Biochemist: The target is peptidylprolyl isomerase, with this sequence: MDHNKRGFLATGAAFALSALAGTLAACSKPAPKKTEAKPAPVAAPAPPPPLPDTVTVSLQTTKGEIVILLEQKKAPITVANFLHYLDTHKFDGATFWRSLKDGKTGFVQAGASGLTYPPIAHELTKMTGLSHTDGVISMSRFAPGTATNEFTIMVGDNTYLDAGPKASDNEKLGYAAFGHVIKGMDVVHAILNGRIDKHTREGGWAGQMLAEPVVITKAVRVN

The starting minibinder is: MEKKIVEIVADDSLDFYFQLVDLYREHKDDDNVIYKITFPGEEEEMTTKEVREFLEKMKKNPG

Folding the sequences together gives this model.
Amino acid sequence: MDHNKRGFLATGAAFALSALAGTLAACSKPAPKKTEAKPAPVAAPAPPPPLPDTVTVSLQTTKGEIVILLEQKKAPITVANFLHYLDTHKFDGATFWRSLKDGKTGFVQAGASGLTYPPIAHELTKMTGLSHTDGVISMSRFAPGTATNEFTIMVGDNTYLDAGPKASDNEKLGYAAFGHVIKGMDVVHAILNGRIDKHTREGGWAGQMLAEPVVITKAVRVN
Amino acid sequence: MEKKIVEIVADDSLDFYFQLVDLYREHKDDDNVIYKITFPGEEEEMTTKEVREFLEKMKKNPG
Repeated sequence: MDHNKRGFLATGAAFALSALAGTLAACSKPAPKKTEAKPAPVAAPAPPPPLPDTVTVSLQTTKGEIVILLEQKKAPITVANFLHYLDTHKFDGATFWRSLKDGKTGFVQAGASGLTYPPIAHELTKMTGLSHTDGVISMSRFAPGTATNEFTIMVGDNTYLDAGPKASDNEKLGYAAFGHVIKGMDVVHAILNGRIDKHTREGGWAGQMLAEPVVITKAVRVN
Repeated sequence: MEKKIVEIVADDSLDFYFQLVDLYREHKDDDNVIYKITFPGEEEEMTTKEVREFLEKMKKNPG
């Protein structure tokens, strides 16, 4: 059964909104008189530390390790979602199952099966300042606002995936780039060049399905 | 003319694409078909023409 929840119901937005408001007594009722030796106000819980601008993660795969720097400040919704899947171990056992190769450029695509968290709001490349250049990690999605856990890693120039003028409104919003590989592009190339399933169905994916999907054995934060 | 409804319920992209391709192969010349698609967090409807355009875009796009 699918989650029909909207991304706003994810608690991620609460980070930014509640930290400075504190736990205010604005809605508290005056109480009957208490001792005026009121202890020093229990300090409101300390606001959470500011989130770091970037987070580094490791995807350990059956073809080697890929280390990715995630742009948390630039694409906060997308990075928070990816980290939620990573931190709850949803990428452990996920696979890279598709390789689109056009000469020396293209992308590999991965994702987990099964239960998904609610989809997230789309973060456009023109808003984040990111672009689909070599090594960039980006979300897959159907319509804008439907991304959940599937992602791609770019090999070479795929800037046609950036937001910009396109034939359809769906394509004009591009795909949400949110980081880049800092170690392990040789592993990404090995996935891209993997053997193609000879029984690939006709249609858009013909010649793009990996015969042996590459397993993410462990996905963890490095820092 | 009455529209024929075909349904796809999928929980990941691989499952969705195989169902879509199979149904499209069956109905590709029939403009009186509506594909009702349920995917996590989304319900969509597409005509055969829209599916054809989507599958063409999929050759180079992640979705």

Structural biologist: Every structure here, and every gain, loss or lack of change in binding, is a computational estimate rather than a measurement.

Biochemist: True or false: P40V, in a binder loop, would cost the binder some of its binding to the target.

Structural biologist: False; it is predicted to gain binding. Proline only grazes the target's Thr116, whereas valine nestles against its Leu115, Pro119 and Thr148, probably burying more nonpolar surface. The binder's Ile37, Glu44 and Met46 also reach target Phe142, although its Asn61 loses a hydrogen bond to target Glu171. This mutant becomes the baseline.

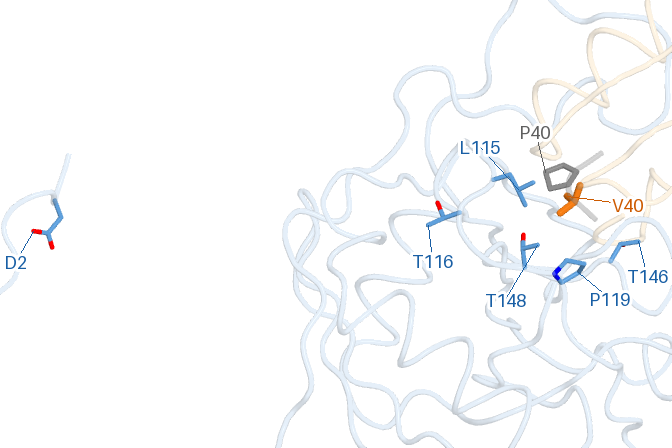
P40V, with the old side chain gray, the new one orange and target residues blue, including Leu115, Thr116, Pro119 and Thr148. Each close-up shows one of several predicted models, with close polar atoms joined by dashes; a bond that most other predictions lack is treated as absent in the text.

Biochemist: Suppose L55N were introduced into the binder's second helix. What would happen to its binding?

Structural biologist: It would be expected to weaken. Leucine lightly brushes the target's Gly203 and Gly204. Asparagine sits more closely against Gly203, but the binder's Tyr17 loses a hydrogen bond to the backbone of target Trp205. Asparagine suits helices less well than leucine, which may unsettle this region. Leu55 stays.

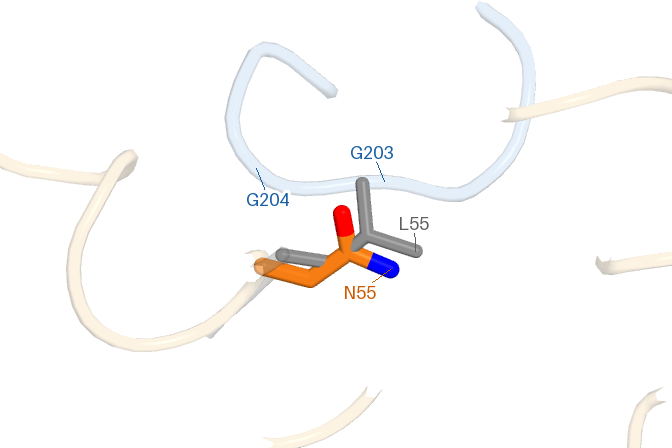
L55N beside target Gly203 and Gly204, with the old binder laid onto the new pose.

Biochemist: How is the thermodynamic favourability of binding affected by F16V, in the first helix?

Structural biologist: It goes down sharply in the prediction. The binder's Phe16 rests against the target's Phe142, and with valine there is no reliable placement of the binder, so new contacts cannot be described. A short, branched side chain presumably cannot replace the reach and broad face of the ring. The baseline keeps Phe16.

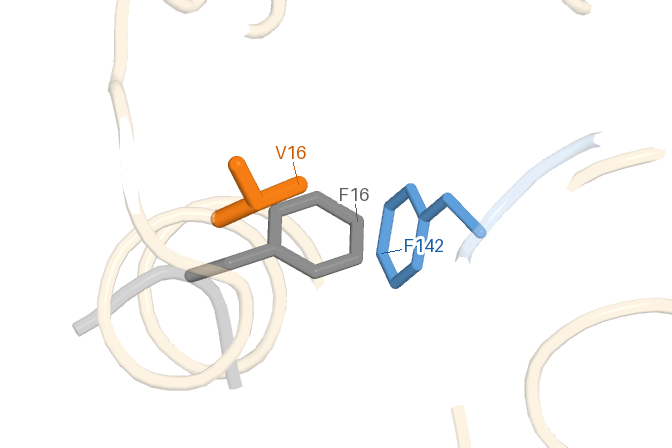
F16V beside target Phe142.

Biochemist: True or false: Y17F, at the next position, would cost some binding.

Structural biologist: True, and the predicted loss is large. The binder's Tyr17 lies against the target's Trp205 and Met209 and hydrogen-bonds to the backbone of Trp205 and Ala206. The mutant yields no trustworthy bound arrangement. Phenylalanine keeps the ring and lacks only the hydroxyl, suggesting that this group's hydrogen bonding helps anchor the helix. Tyr17 is retained.

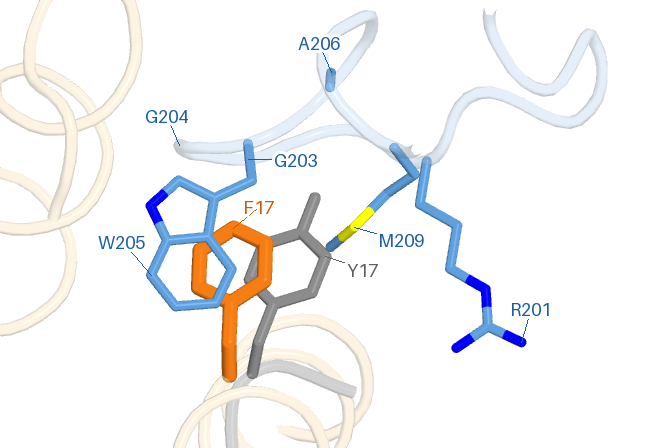
Y17F laid onto the earlier design's pose, near target Gly203, Trp205, Ala206 and Met209.

Biochemist: Suppose V40L were introduced, back in the loop. What would happen?

Structural biologist: Binding would probably weaken, by the prediction. Valine fits against the target's Leu115, Pro119 and Thr148, while leucine only skims the last two. The binder's Ser13 also loses its hydrogen bonds to target Glu150, and its Leu14 leaves target Met209. With proline and leucine both inferior, valine's compact, branched shape seems to matter beyond hydrophobicity alone. Val40 stays.

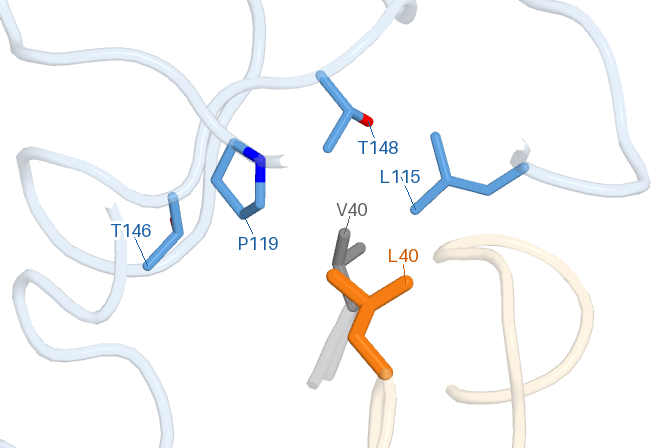
V40L among target Leu115, Pro119, Thr146 and Thr148.

Biochemist: How does N61S, in the binder's C-terminal loop, affect the favourability of binding?

Structural biologist: The computed favourability goes up. Asparagine and serine both make a backbone hydrogen bond to the target's Arg98, so the contacts do not explain the gain. N61S joins P40V in the baseline.

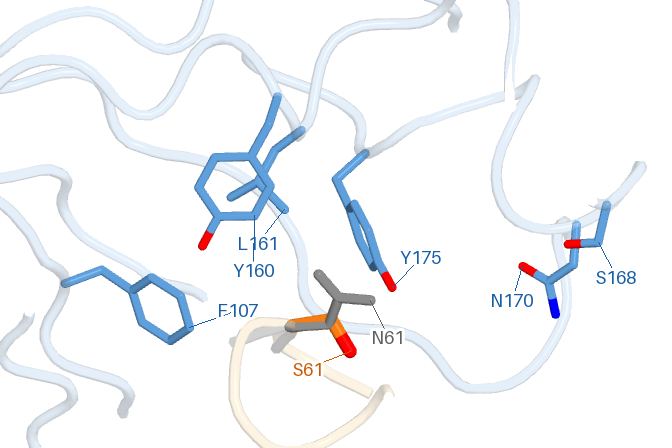
N61S near target Phe107, Tyr160, Leu161 and Tyr175.

Biochemist: True or false: K60A, at the end of the second helix, would sacrifice some binding.

Structural biologist: True, predicted binding is lost. Alanine preserves both the packing and the backbone hydrogen bond with the target's Tyr160, but it cannot replace lysine's salt bridge to target Asp102. That missing charge pair is the likeliest cause, and the baseline keeps Lys60.

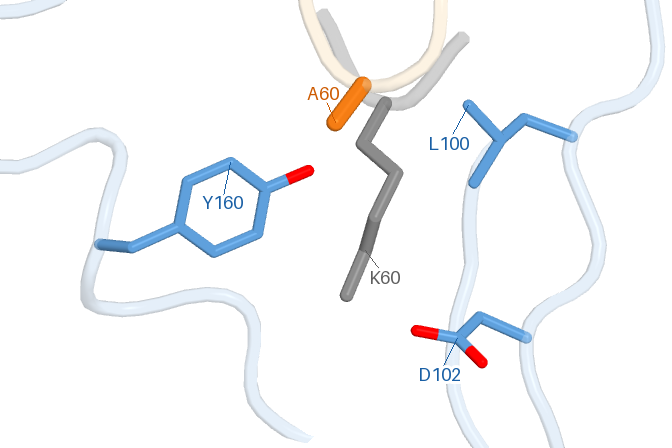
K60A beside target Leu100, Asp102 and Tyr160.

Biochemist: Suppose the same helix carried F54L. What would happen to binding?

Structural biologist: It would be expected to improve. Both side chains contact the target's Phe142, but the first helix rearranges its interactions. The binder's Tyr17 gains a hydrogen bond to the backbone of target Glu202, and its Arg25 trades an unfavourable approach to target Arg201 for a salt bridge with Glu202. In exchange, Arg201 loses its packing with binder Phe18 and its salt bridge with binder Asp22. The smaller leucine may let the binder settle more comfortably. F54L is carried forward.

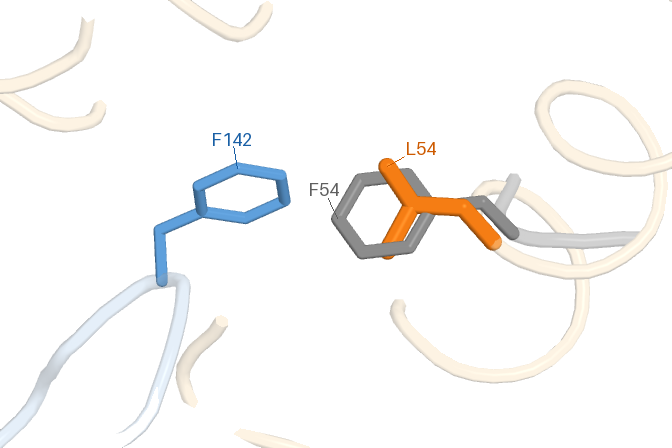
F54L beside target Phe142.

Biochemist: How is the favourability of binding affected by D11E, in the loop before the first helix?

Structural biologist: It is predicted to fall steeply. Aspartate lies against the target's Gly114 and Leu115, while glutamate keeps only Leu115. The binder's Arg25 loses its salt bridge to target Glu202, although its Phe18, Val21 and Asp22 pick up contacts with target Arg201. The charge is unchanged, so the extra methylene may fit poorly, but the contacts hardly account for so large a drop. Asp11 stays.

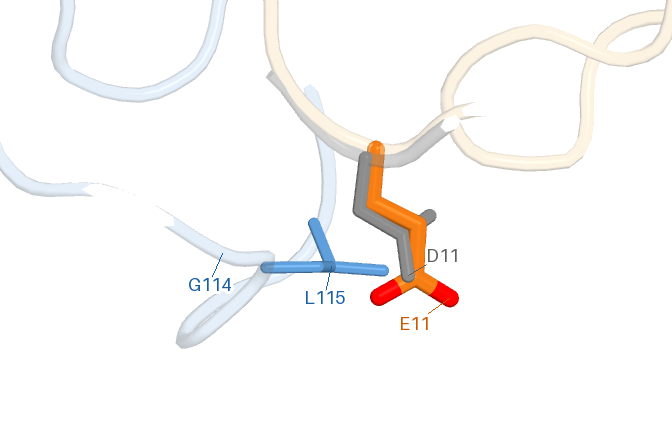
D11E beside target Gly114 and Leu115.

Biochemist: True or false: F39E, in the second strand, would cost the binder some binding.

Structural biologist: True, modelled binding declines. Phenylalanine spans the target's Phe142 and Thr146, whereas glutamate touches only Phe142. Amid shifts along the first helix, the binder's Arg25 loses its salt bridge to target Glu202, and its Ile37 also parts from target Phe142. A carboxylate is probably a poor partner for that aromatic surface, since burying it means stripping away water. Phe39 remains.

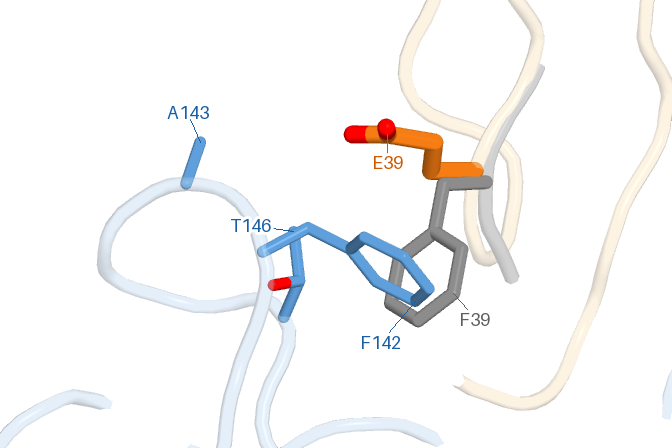
F39E near target Phe142, Ala143 and Thr146.

Biochemist: Suppose D12N were introduced just before the first helix. What would follow?

Structural biologist: Weaker binding is predicted. The binder's Asp12 sits near the target's Glu150, so removing its charge might look helpful. However, it also contacts target Ser113 and hydrogen-bonds to the backbone of Gly114. Asparagine gives up both and scarcely reaches Glu150, while the binder's Asp11 and Val40 lose touch with target Leu115. Holding this loop in place apparently outweighs the repulsion, and Asp12 stays.

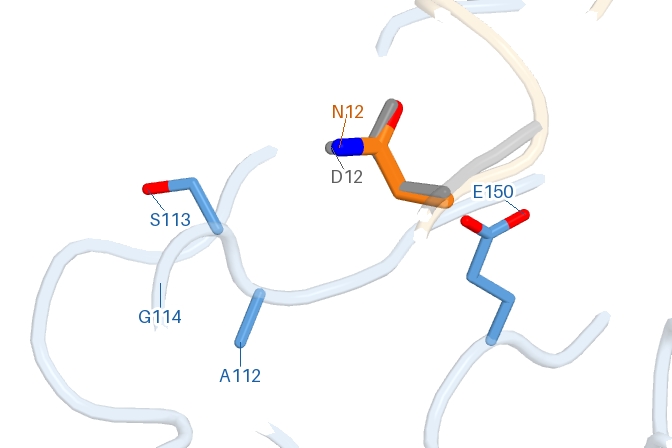
D12N among target Ala112, Ser113, Gly114 and Glu150.

Biochemist: What does E42I, in the third strand, do to the thermodynamic favourability of binding?

Structural biologist: It goes up, as computed. Glutamate contacts the target's Thr146; isoleucine keeps that and adds Pro119, plausibly extending the nonpolar patch around binder Val40. Elsewhere, the binder's first helix exchanges interactions with target Glu202 for ones with Gly203 and Arg201, and its Ile37 leaves target Phe142. E42I enters the baseline.

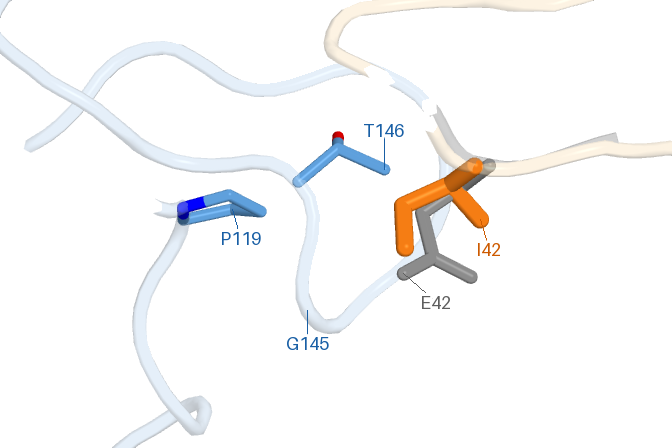
E42I beside target Pro119, Gly145 and Thr146.

Biochemist: True or false: D12F, an aromatic residue in the loop before the first helix, would cost some binding.

Structural biologist: True, the prediction is for a loss. Phenylalanine touches more of the target than aspartate, covering Trp97, Gly111, Ala112, Ser113 and Glu150, and other binder residues gain contact with target Phe142. Yet the hydrogen bond to target Gly114 disappears, as does the one from binder Tyr17 to target Gly203. Both replacements for Asp12 lose the Gly114 bond, which suggests it is worth more than added surface. The baseline is unchanged.

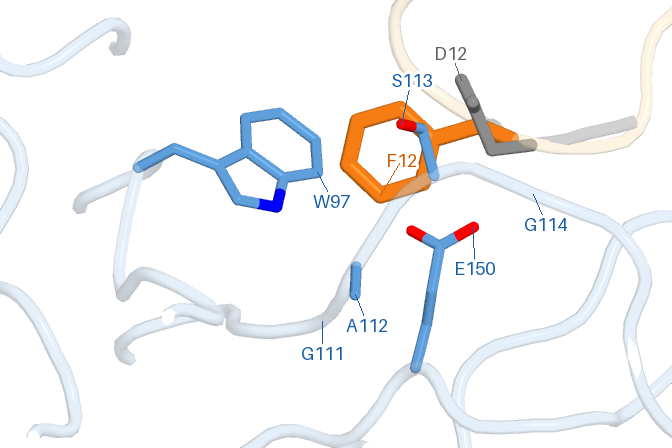
D12F among target Trp97, Gly111, Ala112, Ser113, Gly114 and Glu150.

Biochemist: Suppose L14G were introduced into the first helix. How would binding respond?

Structural biologist: It would be expected to drop. Leucine fits against the target's Trp97 and Met209, while glycine makes only a glancing contact with its Trp205. The binder's Ser61 also loses a backbone hydrogen bond to Trp205. Removing the side chain probably leaves a hydrophobic gap, and glycine may loosen the helix too. Leu14 is kept.

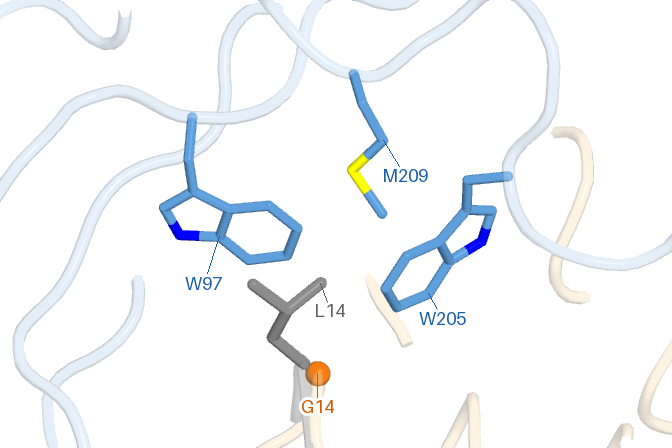
L14G near target Trp97, Trp205 and Met209.

Biochemist: How is the favourability of binding affected by K59R, in the second helix?

Structural biologist: It is essentially unaffected in the prediction. Arginine loses lysine's contact with the target's Gly204 but keeps the backbone hydrogen bond to its Gln208. A main-chain interaction can survive a side-chain swap, which may explain the tolerance. With no clear gain, Lys59 stays.

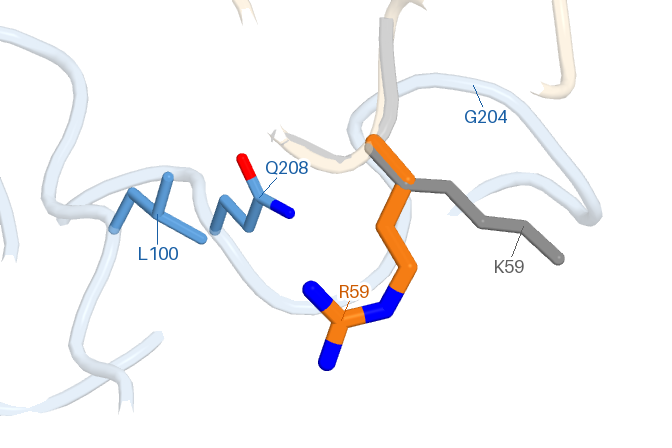
K59R near target Leu100, Gly204 and Gln208.

Biochemist: True or false: G41L, in the loop between the second and third strands, would cost some binding.

Structural biologist: True, and the computed cost is heavy. Leucine rests against the target's Leu115, which glycine hardly reaches. However, the binder's Tyr17 loses its hydrogen bond to target Gly203, and its Val21 and Asp22 lose packing against target Arg201, despite new contacts at target Phe142. Glycine allows backbone angles that leucine resists, so strain in this turn is a plausible cause. Gly41 remains.

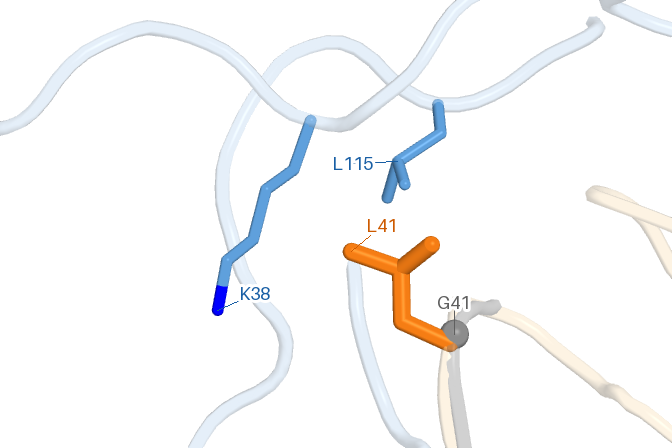
G41L near target Lys38 and Leu115, with the old binder laid onto the new pose.

Biochemist: Which design comes out best overall?

Structural biologist: The one combining P40V, E42I, F54L and N61S, which is predicted to bind far better than the start, with a confidently modelled interface. Its sequence is: MEKKIVEIVADDSLDFYFQLVDLYREHKDDDNVIYKITFVGIEEEMTTKEVRELLEKMKKSPG

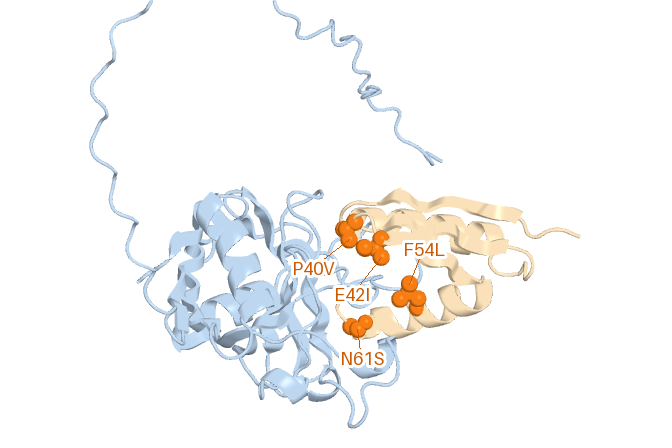
The whole final complex, with the target pale blue, the binder pale orange and side chains that differ from the start as orange spheres.

Biochemist: So what does this target want from a binder?

Structural biologist: The predictions favour nonpolar side chains of well-matched size. Around the target's Phe142, that means aromatic rings at binder positions 16 and 39, with leucine at 54. The surface around target Pro119 and Thr146 suits the binder's Val40 and Ile42, and target Trp97 and Met209 suit its Leu14.

They also favour specific polar anchors: binder Tyr17 bonding to the target backbone around Trp205, binder Asp12 bonding to target Gly114, and binder Lys60 pairing with target Asp102. The binder's loops do best with Asp11, Gly41 and Ser61, while position 59 accepts lysine or arginine. Its Ser13, Met58 and Pro62 also sit in the interface, though no mutation tests them.

The largest predicted penalties come from shrinking the binder's Phe16, removing its Tyr17 hydroxyl, lengthening Asp11 or putting leucine in place of Gly41. The predictions also discourage a negative charge at position 39, and extra bulk that buys contact at the expense of hydrogen bonds to the target's backbone.